# Fitting an antibody to a tryptophan among charges

How can one binder cover a greasy tryptophan while satisfying charges of both signs around it? That is the problem posed by this site on the archaeal UPF0248 protein EF808_06915. Every structure and binding effect here is inferred by computation, not observed in an experiment.

Target sequence: MRAREMLNKLKWHPDYEARRYTVVYLHRGAPRNERAIAFEDIDELCTSDFRIVREDGIESYIPYHRVLRIEGPDGKVVWRKRPPPTT

Starting antibody Fv: VH: QVQLQQSGPRLVRPSQTLSLTCAISGDSVNSLDYMWSWIRQSPSRGLEWLGRTLYFGEWRNYYAVSVKSRITVNPDTSRNQFTLQLNSVTPEDTALYYCARQKISMKKEEGFDYWGQGTLVTVSS VL: QSALTQPASVSGSPGQSITISCTGTSSDDGRYLYVSWYQQHPDKAPKVLLYDDSKRASGVSSRFSGSKSGNTASLTISGLQAEDQADYHCSSEDKNYIDVFGGGTKLTVL

Here is the predicted structure of the unmutated complex.
Amino acid sequence: MRAREMLNKLKWHPDYEARRYTVVYLHRGAPRNERAIAFEDIDELCTSDFRIVREDGIESYIPYHRVLRIEGPDGKVVWRKRPPPTT
Amino acid sequence: QVQLQQSGPRLVRPSQTLSLTCAISGDSVNSLDYMWSWIRQSPSRGLEWLGRTLYFGEWRNYYAVSVKSRITVNPDTSRNQFTLQLNSVTPEDTALYYCARQKISMKKEEGFDYWGQGTLVTVSS
Amino acid sequence: QSALTQPASVSGSPGQSITISCTGTSSDDGRYLYVSWYQQHPDKAPKVLLYDDSKRASGVSSRFSGSKSGNTASLTISGLQAEDQADYHCSSEDKNYIDVFGGGTKLTVL
């Protein structure tokens, strides 16, 4: 399952309470090169990226391939990016 | 560019199953950006949304309460189409049937931006 | 199933502004959140004009505008033209992801 597919599932699947999930993505310069955003704080799911609006009103677009994992309400990983093939 | 082409019978007898097909060109039925609906229109009921299908690694369907017991929407990725089946029809199911596309959105509903040409289905003995 | 209420008909003269209402879009209980508007000419499929209460679809004239206050959404057509004569429909999605349409409004350009 691709990251975009899992994000759509969190929004639409009746067994998921989307506001309880967190998306962790690659961000150069952050601690461990990671940042987290609550799913409910994502502004929009676009074709190749998702949009967030920062506190200063600036829009940022995060490509789906930068999503590392998605964490559930107790911090449990419910989706993790697969490592790229070595070949 | 995107086109929705409908096909199916125009006359169905009471108690039978109404079956319609919506063929998609210029887009994919399993797109992660869109979901696919059936809507009908009659003088007595106006526009009435019947149901939708969408894909997120697996298929999920939503149906209007008024038809939920009788309706099925089936996607077909190999033919790039989706179908409506409405069981046990009565004359009250006589309507102009449309298929339509709608963009998937995080916080807000988006409208139906592409519609099929419409199929007038009469349910009569 | 919940219904959105529209006036059955409205009329106006060329150059005037008219407004069509859509009631039942209350946010108090979260039943209906965002409203879309459609134009339908005779023997044609509906065409989306507005979505997200006030956002114009691609290629739609700025003469069409939308607003929402309480449980009532409004479509306003300014500078009324003969080709605006059509049926107009509102729609919304309830909290269970069920779409509903209003009864429709016939606009006559005099």

Numbering runs sequentially along each chain. The prefixes H: and L: mark the antibody's heavy and light chains, and unprefixed residues belong to the target. Each mutant is made from, and compared with, the baseline, the best design so far.

## H: L to W at position 54, E to Y at 58; L: Y to D at 97

H:L54 and L:Y97 lie against the tryptophan, W12, while H:E58 forms a salt bridge with K9. What happens when all three change?

Prediction: The mutant scores far below the baseline. No reliable pose emerges, but losing a charge pair while reshaping the surface around W12 is a plausible cause.

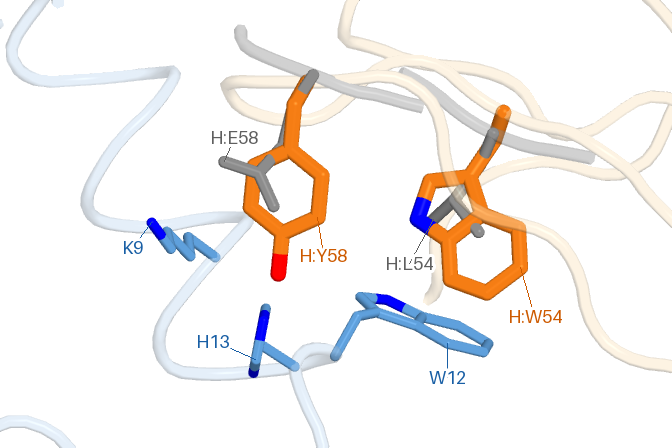
H: E to Y at 58 and L to W at 54, overlaid on the baseline pose near K9, W12 and H13, with old side chains gray, new ones orange and target residues blue. Here and below, any dashes link polar atoms that lie close in one sampled model; a bond that most other predictions lack is treated as absent in the text.

## H: F to Y at position 56; L: E to M at 93, Y to H at 97

H:F56 in CDR-H2 touches N8, K9 and H13. In CDR-L3, L:E93 grazes W12 and L:Y97 rests on it. How does this trio of substitutions fare?

Prediction: It strengthens modelled binding and becomes the baseline. All three new residues contact W12, and L:H97 hydrogen-bonds to the K11 backbone, although CDR-H1 loses hydrogen bonds. Replacing an acid with methionine beside tryptophan may help, but no substitution is tested alone.

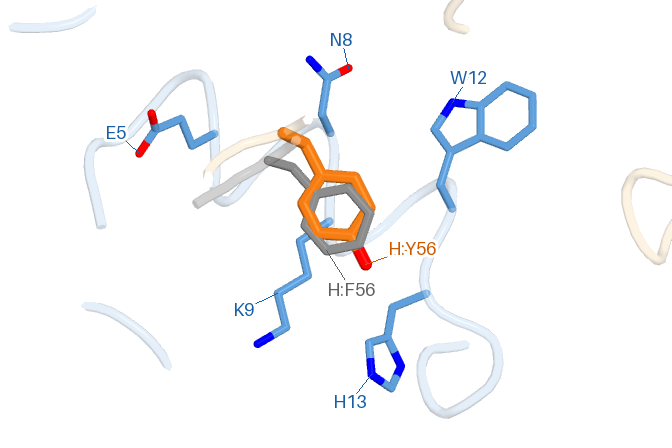
H: F to Y at 56, beside N8, K9, W12 and H13.

## H: Y to D at position 56, R to S at 60, S to H at 105

H:Y56 covers N8, K9 and W12, H:R60 meets H13 and P14, and the H:S105 backbone hydrogen-bonds to K11. Can two smaller residues and a histidine serve?

Prediction: This mutant falls far below the baseline, with no dependable pose. Aspartate probably cannot replace the ring's broad packing surface.

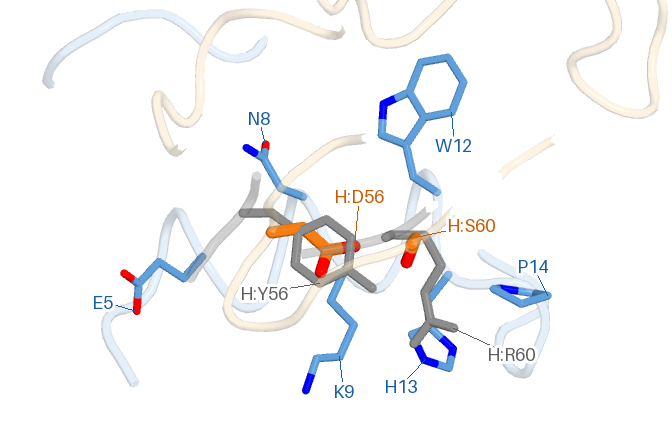
H: Y to D at 56 and R to S at 60, near K9, W12, H13 and P14.

## H: L to F at position 32, G to E at 57

H:L32 in CDR-H1 leans on R4 and E5, while H:G57 just reaches E5. Is there room for more bulk?

Prediction: Binding is expected to weaken sharply. The geometry is uncertain, though the ring may crowd the helix and the new glutamate may repel E5.

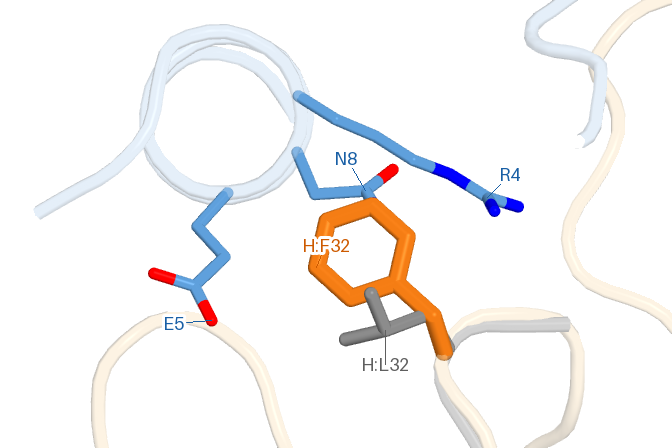
H: L to F at 32, overlaid on the baseline pose by R4, E5 and N8.

## H: G to N at position 57, M to E at 106

H:G57 skims E5. In CDR-H3, H:M106 nestles among N8, K11, F39, E44 and L45. Do polar replacements suit these spots?

Prediction: The mutant scores far lower and cannot be placed reliably. A carboxylate likely fits poorly between hydrophobic F39 and L45 and acidic E44.

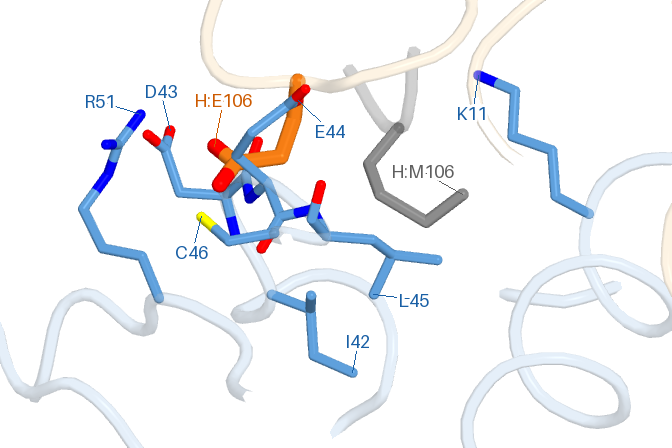
H: M to E at 106, overlaid on the baseline pose among K11, I42, E44 and L45.

## H: D to F at position 33, R to Q at 52, Y to H at 56

H:D33 forms a salt bridge with R4, H:R52 brushes W12, and H:Y56 spans N8, K9 and W12. What follows from removing two charges and shrinking the ring?

Prediction: Computed binding is much weaker. Without a trustworthy pose, the loss of R4's acidic partner is only one candidate explanation.

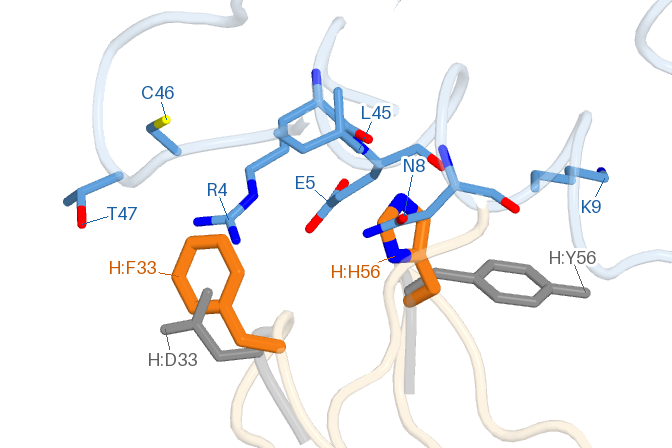
H: Y to H at 56 and D to F at 33, overlaid on the baseline pose near R4, N8, K9 and T47.

## H: L to V at position 54, Y to W at 56

Both old residues touch W12, and H:Y56 also meets N8 and K9. Can one shrink while the other grows?

Prediction: The pair scores far below the baseline. H:W56 reaches further, adding E5 and H13, but H:V54 keeps no stable contact and L:H97 stops packing against K11. Valine may be too short to reach W12, or the larger ring may disturb the fit.

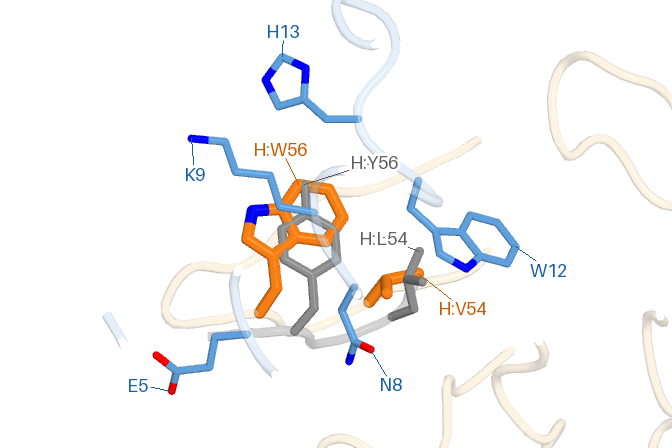
H: Y to W at 56 and L to V at 54, with E5, K9, W12 and H13.

## H: E to D at position 58, I to K at 104, M to D at 106

H:E58 pairs with K9, H:I104 touches W12, and H:M106 occupies the patch around F39 and L45. How do a shorter acid and two new charges perform?

Prediction: They weaken modelled binding greatly, leaving the pose unresolved. An acid at H:106 is again suspect, though the other substitutions cannot be judged separately.

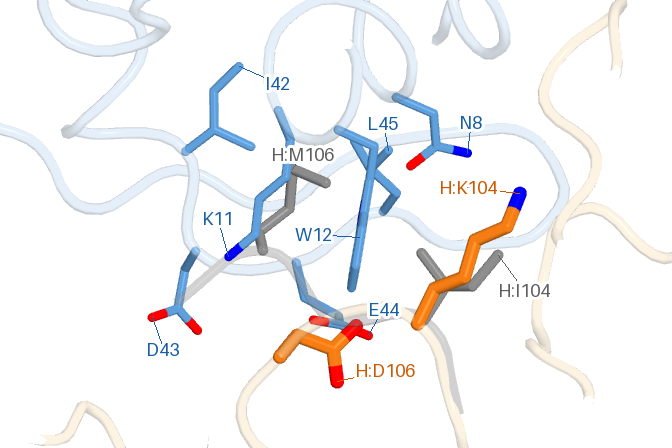
H: M to D at 106 and I to K at 104, overlaid on the baseline pose near K11, W12, E44 and L45.

## H: D to Y at position 33, K to D at 107

H:D33 pairs with R4, while H:K107 lies along D43 and hydrogen-bonds to the E40 backbone. Are these charges negotiable?

Prediction: The mutant lands far below the baseline, without a credible pose. Tyrosine cannot keep the salt bridge, and aspartate probably meets repulsion near D43.

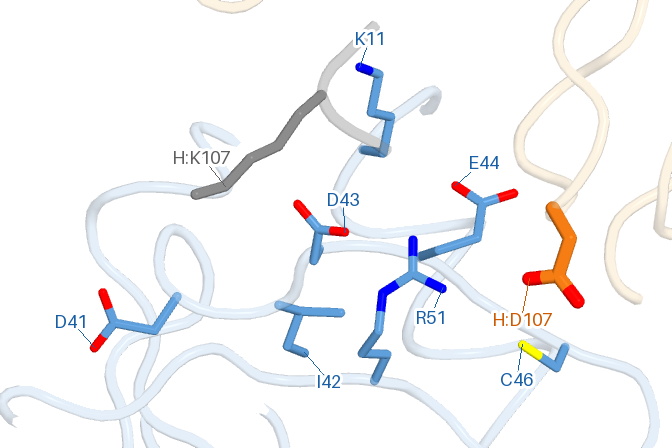
H: K to D at 107, overlaid on the baseline pose beside D41, D43 and E44.

## H: L to I at position 54, I to F at 104, S to G at 105

H:L54 and H:I104 both contact W12, and the H:S105 backbone bonds to K11. What does repacking this area do?

Prediction: It scores below the baseline. H:I54 retains W12, H:F104 touches N8, K11 and W12, and H:G105 keeps the backbone bond. However, H:K103 loses a salt bridge to E44, H:K107 loses its bond to E40, and the H:M106 backbone switches from K11 to E44. A shift in CDR-H3 may outweigh the added packing.

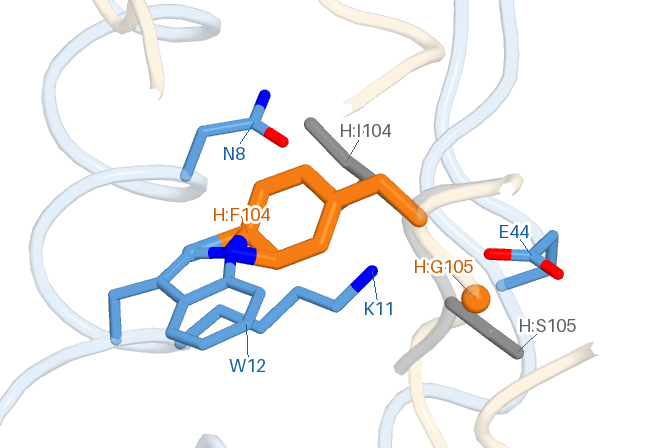
H: I to F at 104 and S to G at 105, with N8, K11, W12 and E44.

## H: L to I at position 54, Y to F at 56, I to K at 104

All three old residues touch W12, with H:Y56 extending over N8 and K9. Does a lysine belong in this cluster?

Prediction: The mutant scores above the baseline and replaces it. All three positions keep W12, H:F56 adds H13, and H:K104 hydrogen-bonds to N8. Lysine plausibly offers its carbon chain to the tryptophan and its amine to the asparagine, though the gain belongs to the whole set.

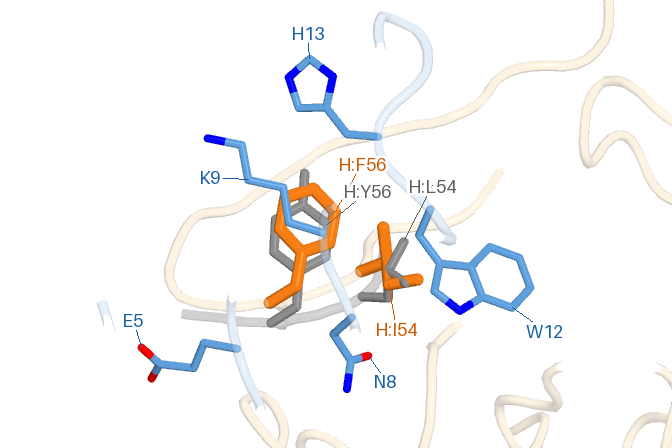
H: Y to F at 56 and L to I at 54, beside N8, K9, W12 and H13.

## H: R to N at position 60, S to V at 105

H:R60 hydrogen-bonds to H13 and touches P14, while H:S105 now only grazes K11 and W12. What comes of asparagine and valine here?

Prediction: Together they are predicted to strengthen binding, and both carry forward. H:N60 keeps only P14, framework residue H:Y62 gains P14, and H:V105 stays peripheral. These contacts do not clearly explain the improvement.

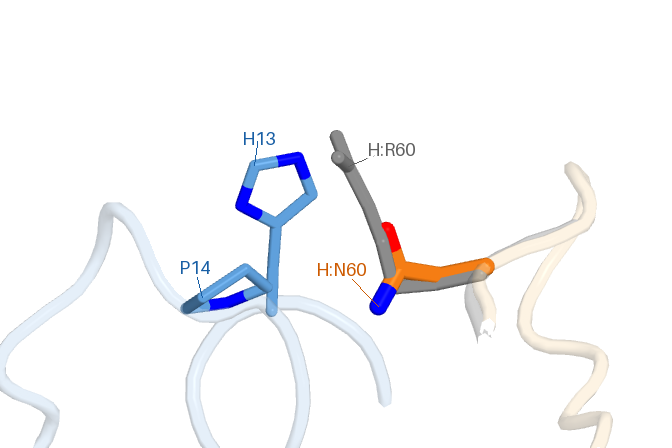
H: R to N at 60, next to H13 and P14.

## H: D to E at position 33, F to P at 56

H:D33 pairs with R4, and H:F56 covers N8, K9, W12 and H13. Can a longer acid and a proline stand in?

Prediction: Expected binding drops steeply, and no pose is convincing. Proline removes the aromatic face and may distort CDR-H2, while the longer acid's effect remains unknown.

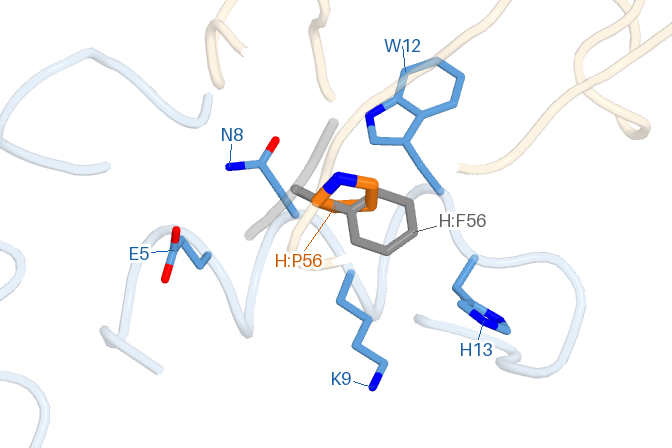
H: F to P at 56, by N8, K9, W12 and H13.

## H: N to V at position 60, V to S at 105

H:N60 rests on P14, and H:V105 skims K11 and W12. Does it matter which position is polar?

Prediction: The mutant scores about level with the baseline, which stays. H:V60 touches H13 and P14, H:S105 makes only glancing contacts, and H:L32 loses its backbone bond to N8. Small gains and losses may cancel.

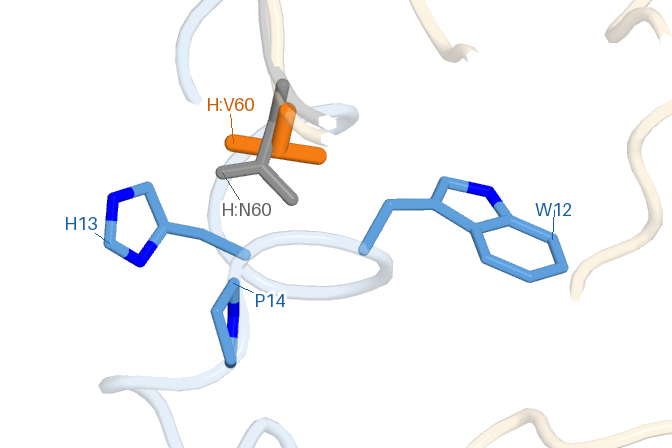
H: N to V at 60, near W12, H13 and P14.

## H: N to G at position 60, V to S at 105; L: M to D at 93

H:N60 touches P14, H:V105 brushes K11 and W12, and L:M93 sits against W12. What if all three shrink?

Prediction: Computed binding is essentially unchanged, so the baseline stands. H:G60 and L:D93 lack lasting contacts, but new hydrogen bonds from H:Y55 to E5 and from the H:M106 backbone to E44 may compensate.

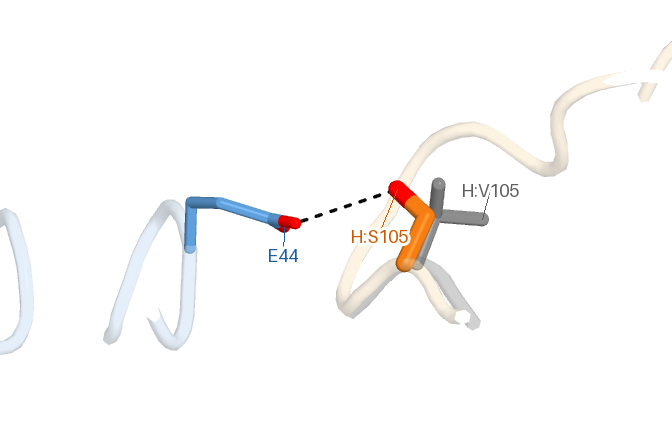
H: V to S at 105, beside E44.

## H: L to M at position 32, G to A at 57, V to A at 105

H:L32 touches R4 and E5 and bonds to N8 through its backbone. H:G57 grazes E5, as H:V105 does K11 and W12. How are these modest substitutions received?

Prediction: They score far below the baseline. H:M32 contacts R4, E5 and N8, and H:A57 meets M1 and E5, but H:K104 loses its N8 bond and H:E58 its packing against K9. Added bulk at H:57 may nudge the helix away from these partners.

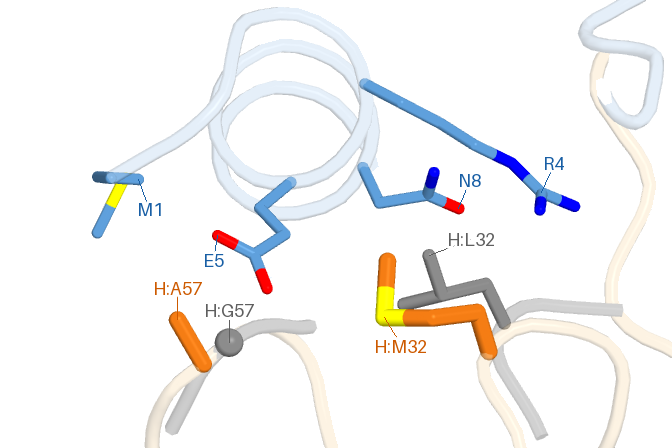
H: L to M at 32 and G to A at 57, with M1, R4, E5 and N8.

## H: N to I at position 60, M to H at 106, K to N at 107

H:N60 touches P14, H:M106 fits against K11, F39 and I42 through L45, and H:K107 engages E40 and D43. Can different side chains fill these roles?

Prediction: The mutant is predicted to weaken binding greatly. H:I60 keeps P14, and both H:H106 and H:N107 hydrogen-bond to the target backbone. Yet packing against K11 and L45 disappears, as do bonds to N8 and E40. The new polar contacts apparently cannot repay those losses.

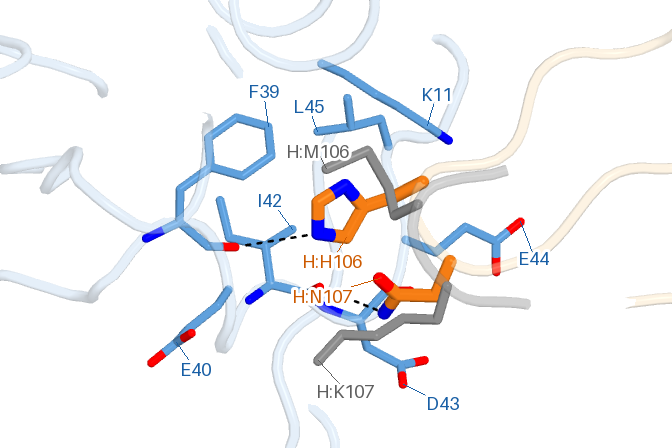
H: M to H at 106 and K to N at 107, among F39, E40, I42, D43 and L45.

## What this target wants from a binder

The best design scores far above the start. Its heavy chain carries L to I at position 54, R to N at 60, I to K at 104 and S to V at 105. Its light chain carries E to M at position 93 and Y to H at 97.

Final sequence: VH: QVQLQQSGPRLVRPSQTLSLTCAISGDSVNSLDYMWSWIRQSPSRGLEWLGRTIYFGEWNNYYAVSVKSRITVNPDTSRNQFTLQLNSVTPEDTALYYCARQKKVMKKEEGFDYWGQGTLVTVSS VL: QSALTQPASVSGSPGQSITISCTGTSSDDGRYLYVSWYQQHPDKAPKVLLYDDSKRASGVSSRFSGSKSGNTASLTISGLQAEDQADYHCSSMDKNHIDVFGGGTKLTVL

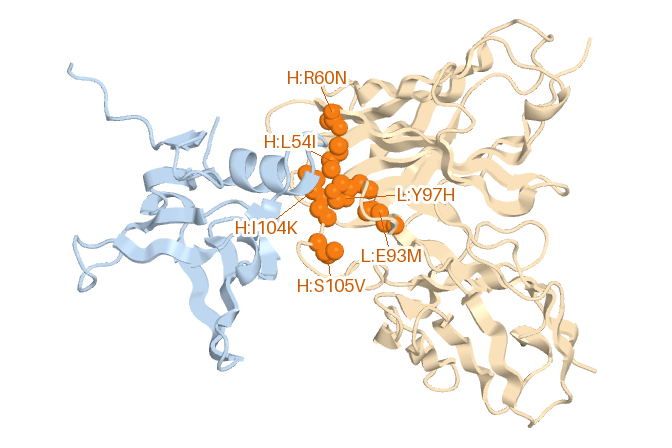
The final complex, with the target pale blue, the binder pale orange and side chains that differ from the start as orange spheres.

Because substitutions come in groups, preferences at single positions are inferences. The predictions favor surrounding W12 with nonpolar surface from H:M35, H:I54 and a phenylalanine or tyrosine at H:56. Beside them, H:K104 and L:H97 combine packing with hydrogen bonds. The patch around F39 and L45 favors a flexible hydrophobic residue, H:M106.

Around these anchors, the favored designs match charges: H:D33 with R4, H:E58 with K9, and H:K107 near D43. Positions H:60, H:105 and L:93 appear more forgiving.

The predictions argue against acids at H:106 or H:107, against replacing H:G57 or H:L32, and against giving up the six-membered ring at H:56. Extra contacts alone do not ensure stronger modelled binding, especially when existing ones are lost to make room.